# Shaping a minibinder against a KTSC domain protein

The target is a KTSC domain-containing protein from Gracilibacillus. Its site combines hydrophobic helical side chains with several glutamates, a stretch of strand and neighbouring loops.

Target sequence: MMKTTTFNRQLWELNSFDSISYDKEKKLLCIYFFNGITLEFHSISEEIIFQFILETNKEGFIEERLKTTFPFHEVTCPSSVHLNM

The starting design is a minibinder of 84 residues: NESFFAENAKELRKLRKLLIFLRNNANKSEGDEEIRELIKEALEILDDEDISDEEKAEKVRKMFFRFRPEILEVLFNYDEDEEQ

This is the structural model for those sequences.
């Protein structure tokens, strides 16, 4: 089951995202960026999620740890606005 | 060098606020009384003047990891609860 949480932007000094979703059965982490891009990371254990939650530099963790260590892909879904043409 | 020891005082400030957030939101999930007790103990560690900042951070992180499933349940049950 996919579950979502939102971080306090001021506490964590976040500039590019504040919401994530995690599905522990699928080991799937979704990070929802303000620019409309979602990154879907696979093979993410609960231990990695917990390390991410505690990380003081979360945007750095994404770039230096998550993108370098785990398979991921980018999802953009602009079609929800105009696919009814 | 391990990244979670880079800035002990800054880490402790973030850990304290995370603990307060968890305490404020724990009452909205099942089994929250155990989590509240653990959060209270962790906050007492952060306030203990006999413990160095490095030791405080290590003890609190170990408490977080020990109760990882319960903490994650609280964190991911509230997607709209946090105010700025």
């Amino acid at each position: 089951m996919m579950k979502t949480t939102t971080f306090n932007r001021q506490l964590w000094e976040l500039n590019s995202f504040d919401s994530i979703s995690y599905d522990k059965e699928k080991k799937l982490l979704c990070i929802y960026f303000f620019n409309g891009i979602t990154l879907e990371f696979h093979s993410i254990s609960e231990e990695i999620i917990f390390q991410f939650i505690l990380e003081t530099n979360k945007e750095g963790f994404i770039e230096e740890r998550l993108k370098t260590t785990f398979p991921f892909h980018e999802v953009t879904c602009p079609s929800s606005v105009h696919l009814n043409m | 060098n391990e990244s979670f020891f880079a800035e002990n005082a800054k880490e402790l400030r973030k850990l304290r606020k995370l603990l307060i957030f968890l305490r404020n939101n724990a009452n909205k999930s099942e089994g929250d009384e155990e989590i509240r007790e653990l959060i209270k103990e962790a906050l007492e560690i952060l306030d203990d003047e006999d413990i160095s900042d490095e030791e405080k951070a290590e003890k609190v992180r170990k408490m977080f990891f020990r109760f990882r499933p319960e903490i994650l349940e609280v964190l991911f049950n509230y997607d709209e609860d946090e105010e700025q």

All structures and binding effects here come from a predictive model, so they are plausible estimates and not measurements.

At the start, binder helix 1 lies against target Leu11, Trp12, Glu13 and Thr56, while binder helix 3 runs across target Phe50 and Leu54 toward the strand carrying target Thr5. Each trial alters the parent sequence, meaning the best design so far, and is compared with it. Substitutions are always in the binder.

## Helix 3 and the loop beyond it

Binder Phe64 rests against target Phe50 and Leu54. What does Phe64His do? Predicted affinity falls, and Phe64 stays. The variant cannot be placed on the target with confidence, so its contacts are unknown. Histidine is smaller and more polar, and probably suits this greasy patch less well.

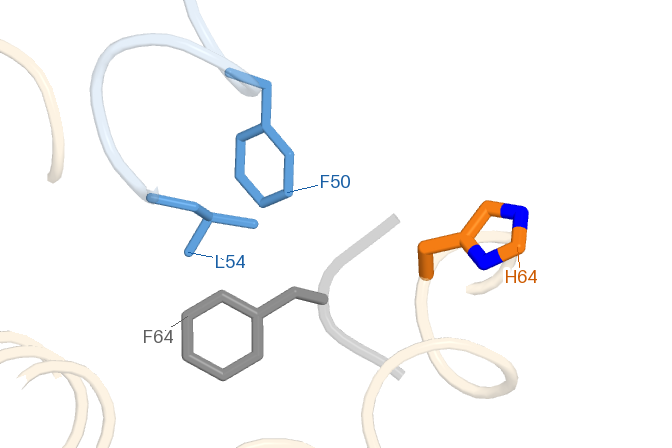
Phe64His laid onto the parent's pose, with the old side chain in gray, the new one in orange, and target Phe50 and Leu54 in blue. These views use one predicted model apiece and draw its polar contacts as dashes; the text goes by what most predictions agree on, which may be fewer bonds.

Next door, binder Phe65 touches target Phe50. How does Phe65Trp fare? It is a better predicted binder and becomes the parent sequence. Tryptophan keeps the contact with target Phe50 and also reaches target Glu47 and Gln51, so the larger ring plausibly helps by covering more of that helix.

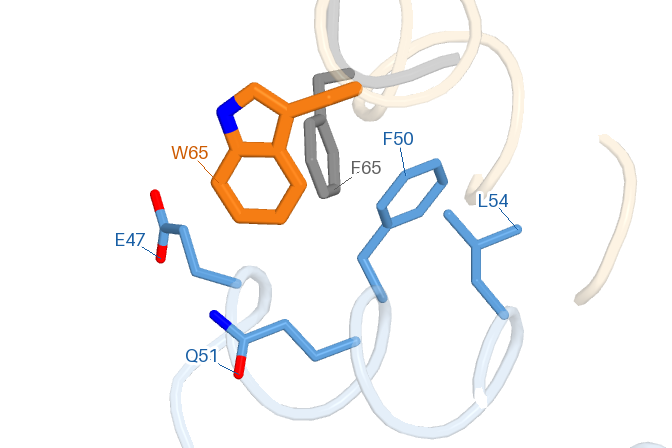
Phe65Trp with target Glu47, Phe50, Gln51 and Leu54.

Binder Pro69, also in helix 3, has no lasting contact with the target. What follows from Pro69Lys? Predicted affinity rises, and Lys69 is carried forward. The lysine finds no regular partner either, and binder Trp65 loses touch with target Gln51, so contacts do not explain the gain. Proline lacks a backbone amide hydrogen, and replacing it may steady the helix.

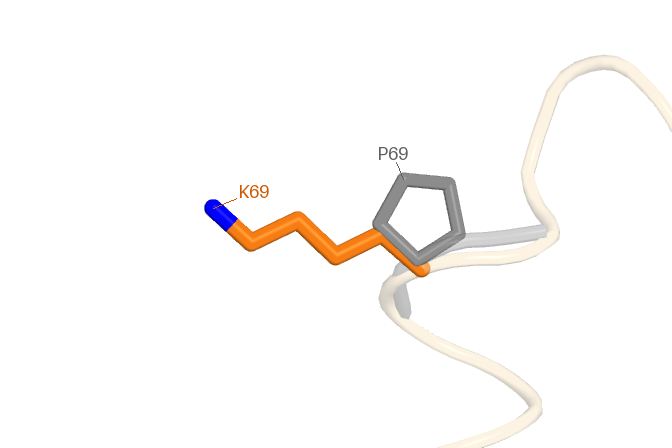
Pro69Lys, with no target residue near enough to be drawn.

Binder Glu80 sits in the loop after helix 3, without a consistent partner on the target. What about Glu80Leu? The substitution is predicted to be severely damaging and is dropped. Leucine is no more engaged, although binder Leu18 now meets target Trp12. The contacts leave the loss unexplained, but an exposed loop may simply favor a charge over a hydrophobic group.

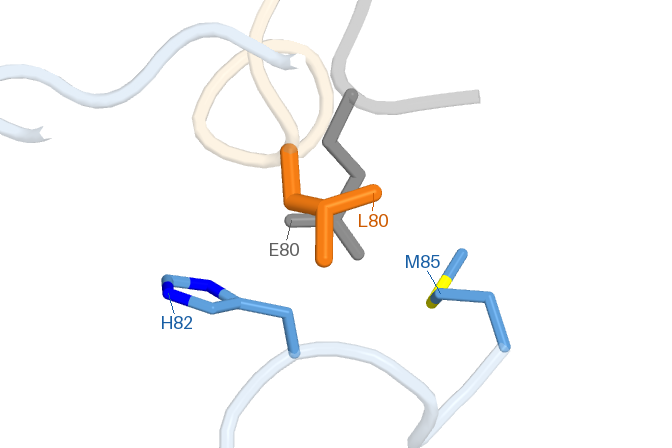
Glu80Leu, with the old binder laid onto the new pose, near target His82 and Met85.

## Around target Trp12

Binder Leu18 in helix 1 only grazes target Leu54, and binder Arg61 in helix 3 has no stable target contact in this parent sequence. How do Leu18Phe and Arg61Thr do together? They give a poorer predicted binder, and neither is kept. Phe18 settles against target Trp12, Ile53 and Leu54, while Thr61 stays unengaged. Binder Trp65 regains target Gln51, but binder Lys14 comes away from target Leu11 and Trp12. Either that lost packing or threonine's weak preference for helices could be responsible.

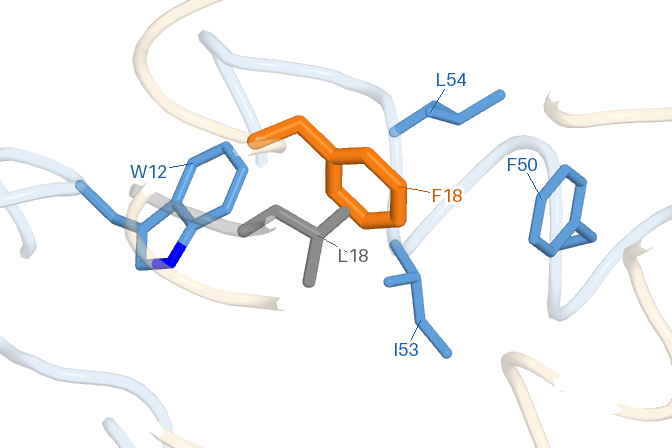
Leu18Phe with target Trp12, Phe50, Ile53 and Leu54.

Binder Lys14 in helix 1 lies along target Leu11, Trp12 and Thr56, and hydrogen bonds to the backbone of that threonine. What happens with Lys14Ile? Predicted affinity falls, so the lysine stays. Isoleucine touches the same residues but cannot donate the hydrogen bond, which is the likely cost in this setting.

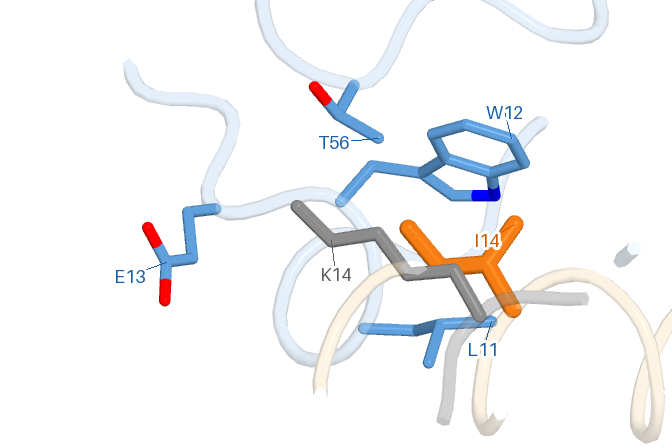
Lys14Ile with target Leu11, Trp12, Glu13 and Thr56.

## The flanks of the interface

Binder Tyr78, in the loop after helix 3, makes no sustained target contact. What does removing its hydroxyl, through Tyr78Phe, do? The result is a far poorer predicted binder and is set aside. Phe78 gains a contact with target Lys3, which hardly explains the loss. Perhaps the hydroxyl helps set the loop's conformation.

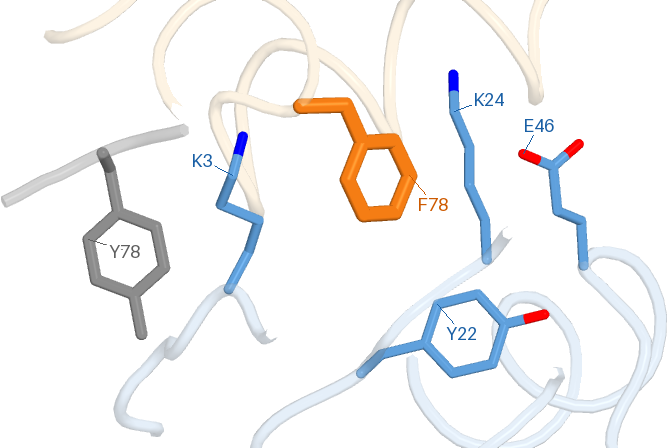
Tyr78Phe, with the old binder laid onto the new pose, beside target Lys3, Tyr22, Lys24 and Glu46.

In binder helix 1, Lys10 forms a salt bridge with target Glu13, Glu11 leans on target Thr56, and Phe21 has no regular target partner. What comes of Lys10Arg, Glu11Met and Phe21Glu? Predicted affinity falls steeply, and the parent sequence stands. The binder shifts on the target. Arg10 merely brushes target Thr56 and makes no salt bridge, Met11 skims target Leu54 and Thr56, and Glu21 remains unengaged. The lost charge pair may matter, as may disturbed packing within the binder, but no single substitution can be blamed.

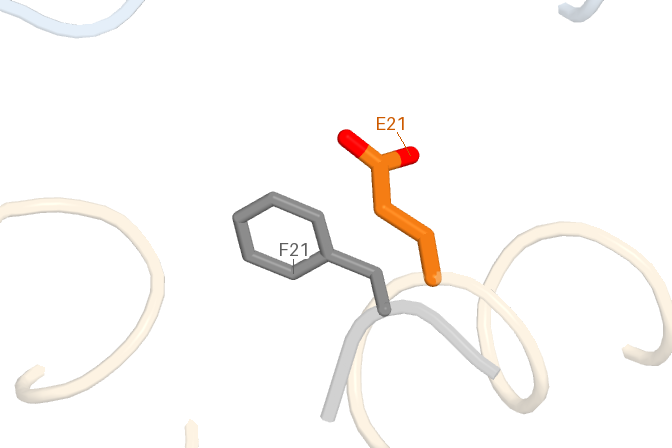
Phe21Glu, with no target residue within drawing distance.

Binder Lys14 still contacts target Leu11, Trp12 and Thr56, binder Arg61 lacks a firm target contact, and binder Asn77 in the loop just reaches target Lys3. Where do Lys14Phe, Arg61Met and Asn77Asp lead? The set is predicted to be strongly damaging and is discarded. The pose moves, and Phe14 keeps only target Thr56, without the hydrogen bond. Met61 grazes target Leu54, and Asp77 holds nothing on the target. Binder Leu18 gains target Trp12 and binder Trp65 gains target Gln51, evidently without compensating. The missing hydrogen bond echoes Lys14Ile, though its share is uncertain.

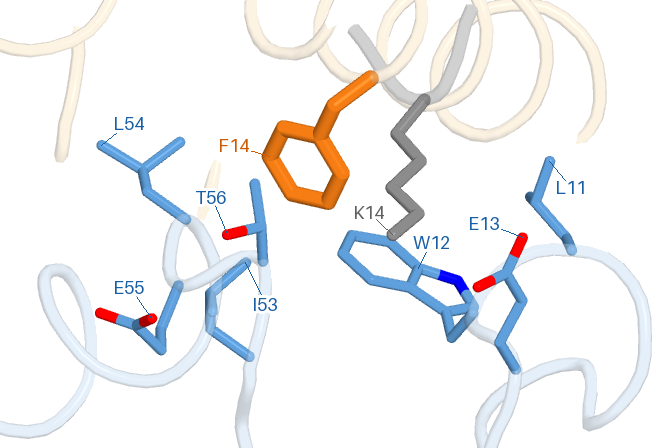
Lys14Phe among target Leu11, Trp12, Glu13, Leu54 and Thr56.

## Around target Phe50

Binder Phe64 spans target Phe50 and Leu54, while binder Tyr78 has no settled target contact. How does Phe64Ile fare with Tyr78Phe? Predicted affinity falls sharply, and both are rejected. Ile64 keeps target Phe50 but no longer reaches target Leu54, and Phe78 meets target Lys24. Since Tyr78Phe alone brings a large predicted loss, this trial says little about isoleucine itself.

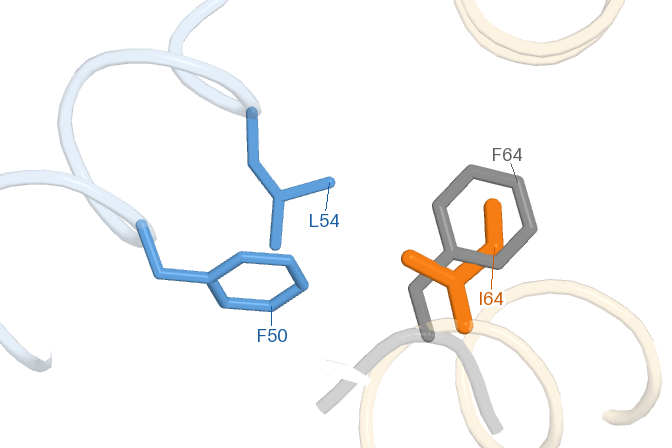
Phe64Ile with target Phe50 and Leu54.

Binder Leu72 in helix 3 sits against target Glu46 and Phe50. What does a ring do here, in Leu72Phe? It makes a much poorer predicted binder, and Leu72 remains. Phe72 has only glancing contact with target Phe50. Salt bridges also disappear, between binder Lys10 and target Glu13 and between binder Arg68 and target Glu47. The bulky, flat ring probably fits badly enough to disturb distant contacts.

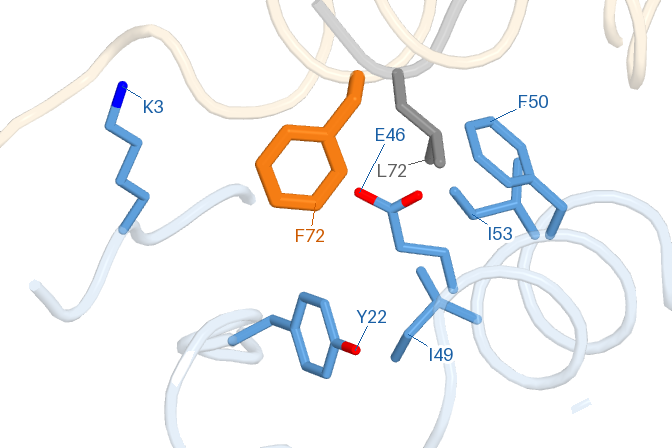
Leu72Phe with target Lys3, Tyr22, Glu46, Ile49, Phe50 and Ile53.

Binder Arg68 in helix 3 pairs with target Glu47 and lies over target Phe50, while binder Leu18 skims target Leu54. What about Leu18Phe with Arg68Lys? The pair is predicted to be advantageous, and both enter the parent sequence. Lys68 stays on target Phe50 but bridges to target Glu46, and Phe18 contacts target Trp12 and Ile53. Binder Lys14 trades target Leu11 for packing and a salt bridge with target Glu13, and binder Leu15 reaches target Thr56. Leu18Phe has now appeared in both a loss and a gain, which suggests that its companion substitution matters.

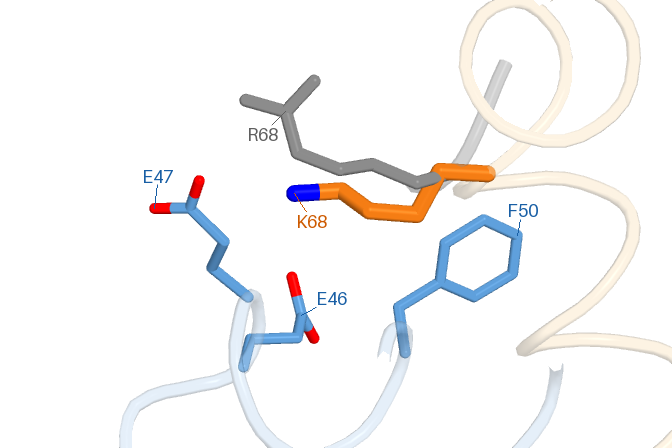
Arg68Lys with target Glu46, Glu47 and Phe50.

Binder Lys17 in helix 1 touches target Leu11. In binder helix 3, Ile71 and Leu72 both press on target Phe50, and the leucine also meets target Glu46. What results from Lys17Met, Ile71Thr and Leu72Lys? Predicted affinity falls a long way, and none is retained. No reliable pose emerges from which to read contacts. Surrounding an aromatic ring with more polar side chains is a plausible cause, though the effects cannot be separated.

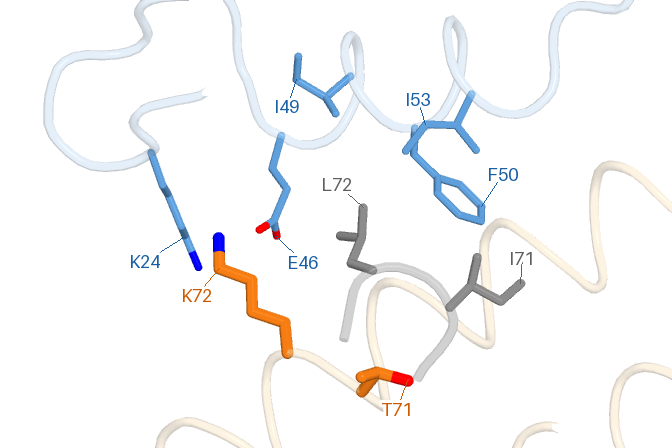
Leu72Lys and Ile71Thr laid onto the parent's pose, with target Lys24, Glu46, Ile49, Phe50 and Ile53.

## The target's glutamates and strand edge

Binder Lys10 now has no dependable target contact. Binder Lys14 bridges to target Glu13 and hydrogen bonds to target Thr56, while binder Leu75 in helix 3 touches target Ile53 and bonds through its backbone to target Thr5. How do Lys10Arg, Lys14Ile and Leu75Val fare? Predicted affinity rises, and all three are carried forward.

Arg10 takes over both the salt bridge to target Glu13 and the hydrogen bond to the backbone of target Thr56. Ile14 nestles against target Trp12, Glu13 and Thr56. Val75 keeps leucine's contacts and adds packing against target Thr5. Binder Phe18 moves from target Ile53 to target Leu54, which binder Trp65 leaves. Isoleucine, unfavorable alone, may work here because arginine supplies the polar bonds it cannot make, although valine could also contribute.

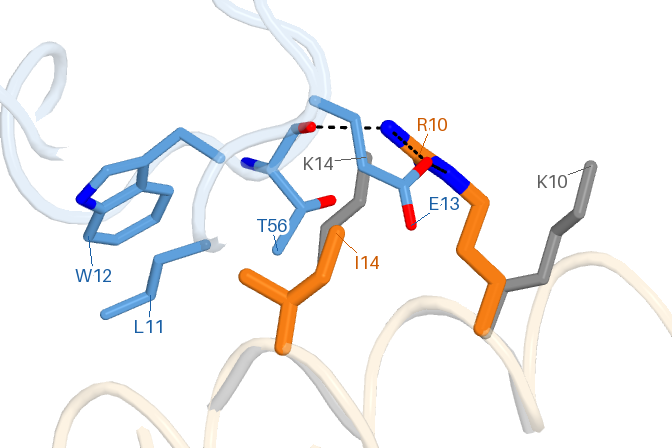
Lys14Ile and Lys10Arg with target Leu11, Trp12, Glu13 and Thr56.

Binder Leu72 touches both the acidic target Glu46 and the aromatic target Phe50. What does Leu72Arg bring? It is a poorer predicted binder, and leucine stays. Arg72 forms a salt bridge with target Glu46 but gives up target Phe50, and binder Lys68 loses its own bridge to that glutamate. The substitution apparently sacrifices hydrophobic packing merely to swap one charge pair for another.

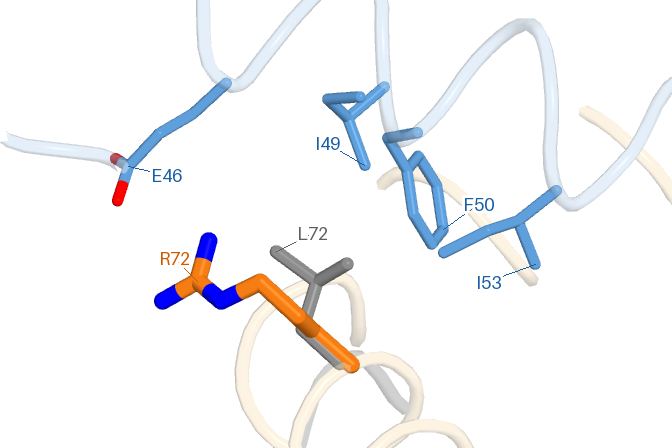
Leu72Arg with target Glu46, Ile49, Phe50 and Ile53.

Binder Lys68 pairs with target Glu46 and rests on target Phe50. What happens when Lys68Arg restores the original residue? The reversal is predicted to be damaging and is not adopted. Arginine still lies on target Phe50 but forms no salt bridge, and binder Trp65 loses target Gln51. This trial isolates position 68, where lysine's length and compact tip seem better placed for the glutamate.

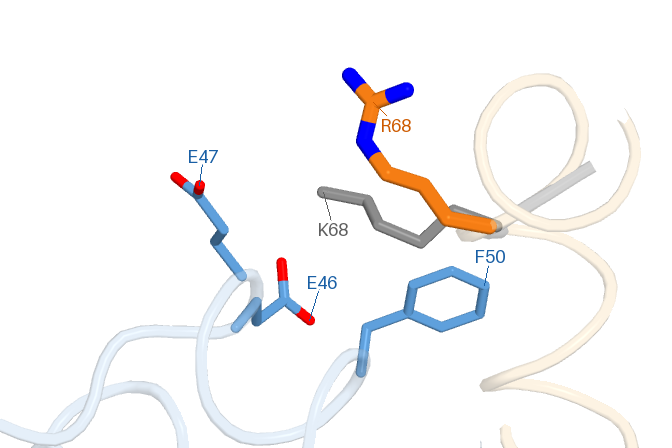
Lys68Arg with target Glu46, Glu47 and Phe50.

## The whole interface

The best design carries Lys10Arg, Lys14Ile, Leu18Phe, Phe65Trp, Arg68Lys, Pro69Lys and Leu75Val. It is a far better predicted binder than the start, and its interface is modelled with confidence.

Its sequence: NESFFAENARELRILRKFLIFLRNNANKSEGDEEIRELIKEALEILDDEDISDEEKAEKVRKMFWRFKKEILEVVFNYDEDEEQ

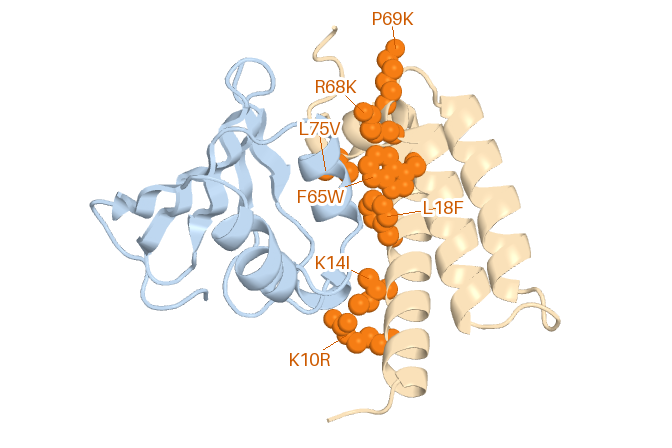
The final complex, with the target in pale blue, the binder in pale orange and side chains that differ from the start as orange spheres.

What, then, does this target want? The predictions favor a hydrophobic face on binder helix 3 around target Phe50, with phenylalanine at 64, tryptophan at 65 and aliphatic side chains at 71 and 72. They prefer lysine to arginine at 68, opposite target Glu46, and lysine to proline at 69. Binder Val75 and Phe76 cover the strand edge and target Ile53, although Phe76 is never varied.

On binder helix 1, the favored arrangement sets hydrophobic residues at 14 and 18 against target Trp12, with Arg10 reaching target Glu13 and the backbone of target Thr56. These choices are supported only in combination.

The predictions argue against histidine at binder position 64, a ring or a positive charge at 72, and giving up the hydrogen bond to target Thr56 without a replacement. They also favor keeping binder Tyr78 and Glu80 over more hydrophobic substitutes, even though neither steadily touches the target.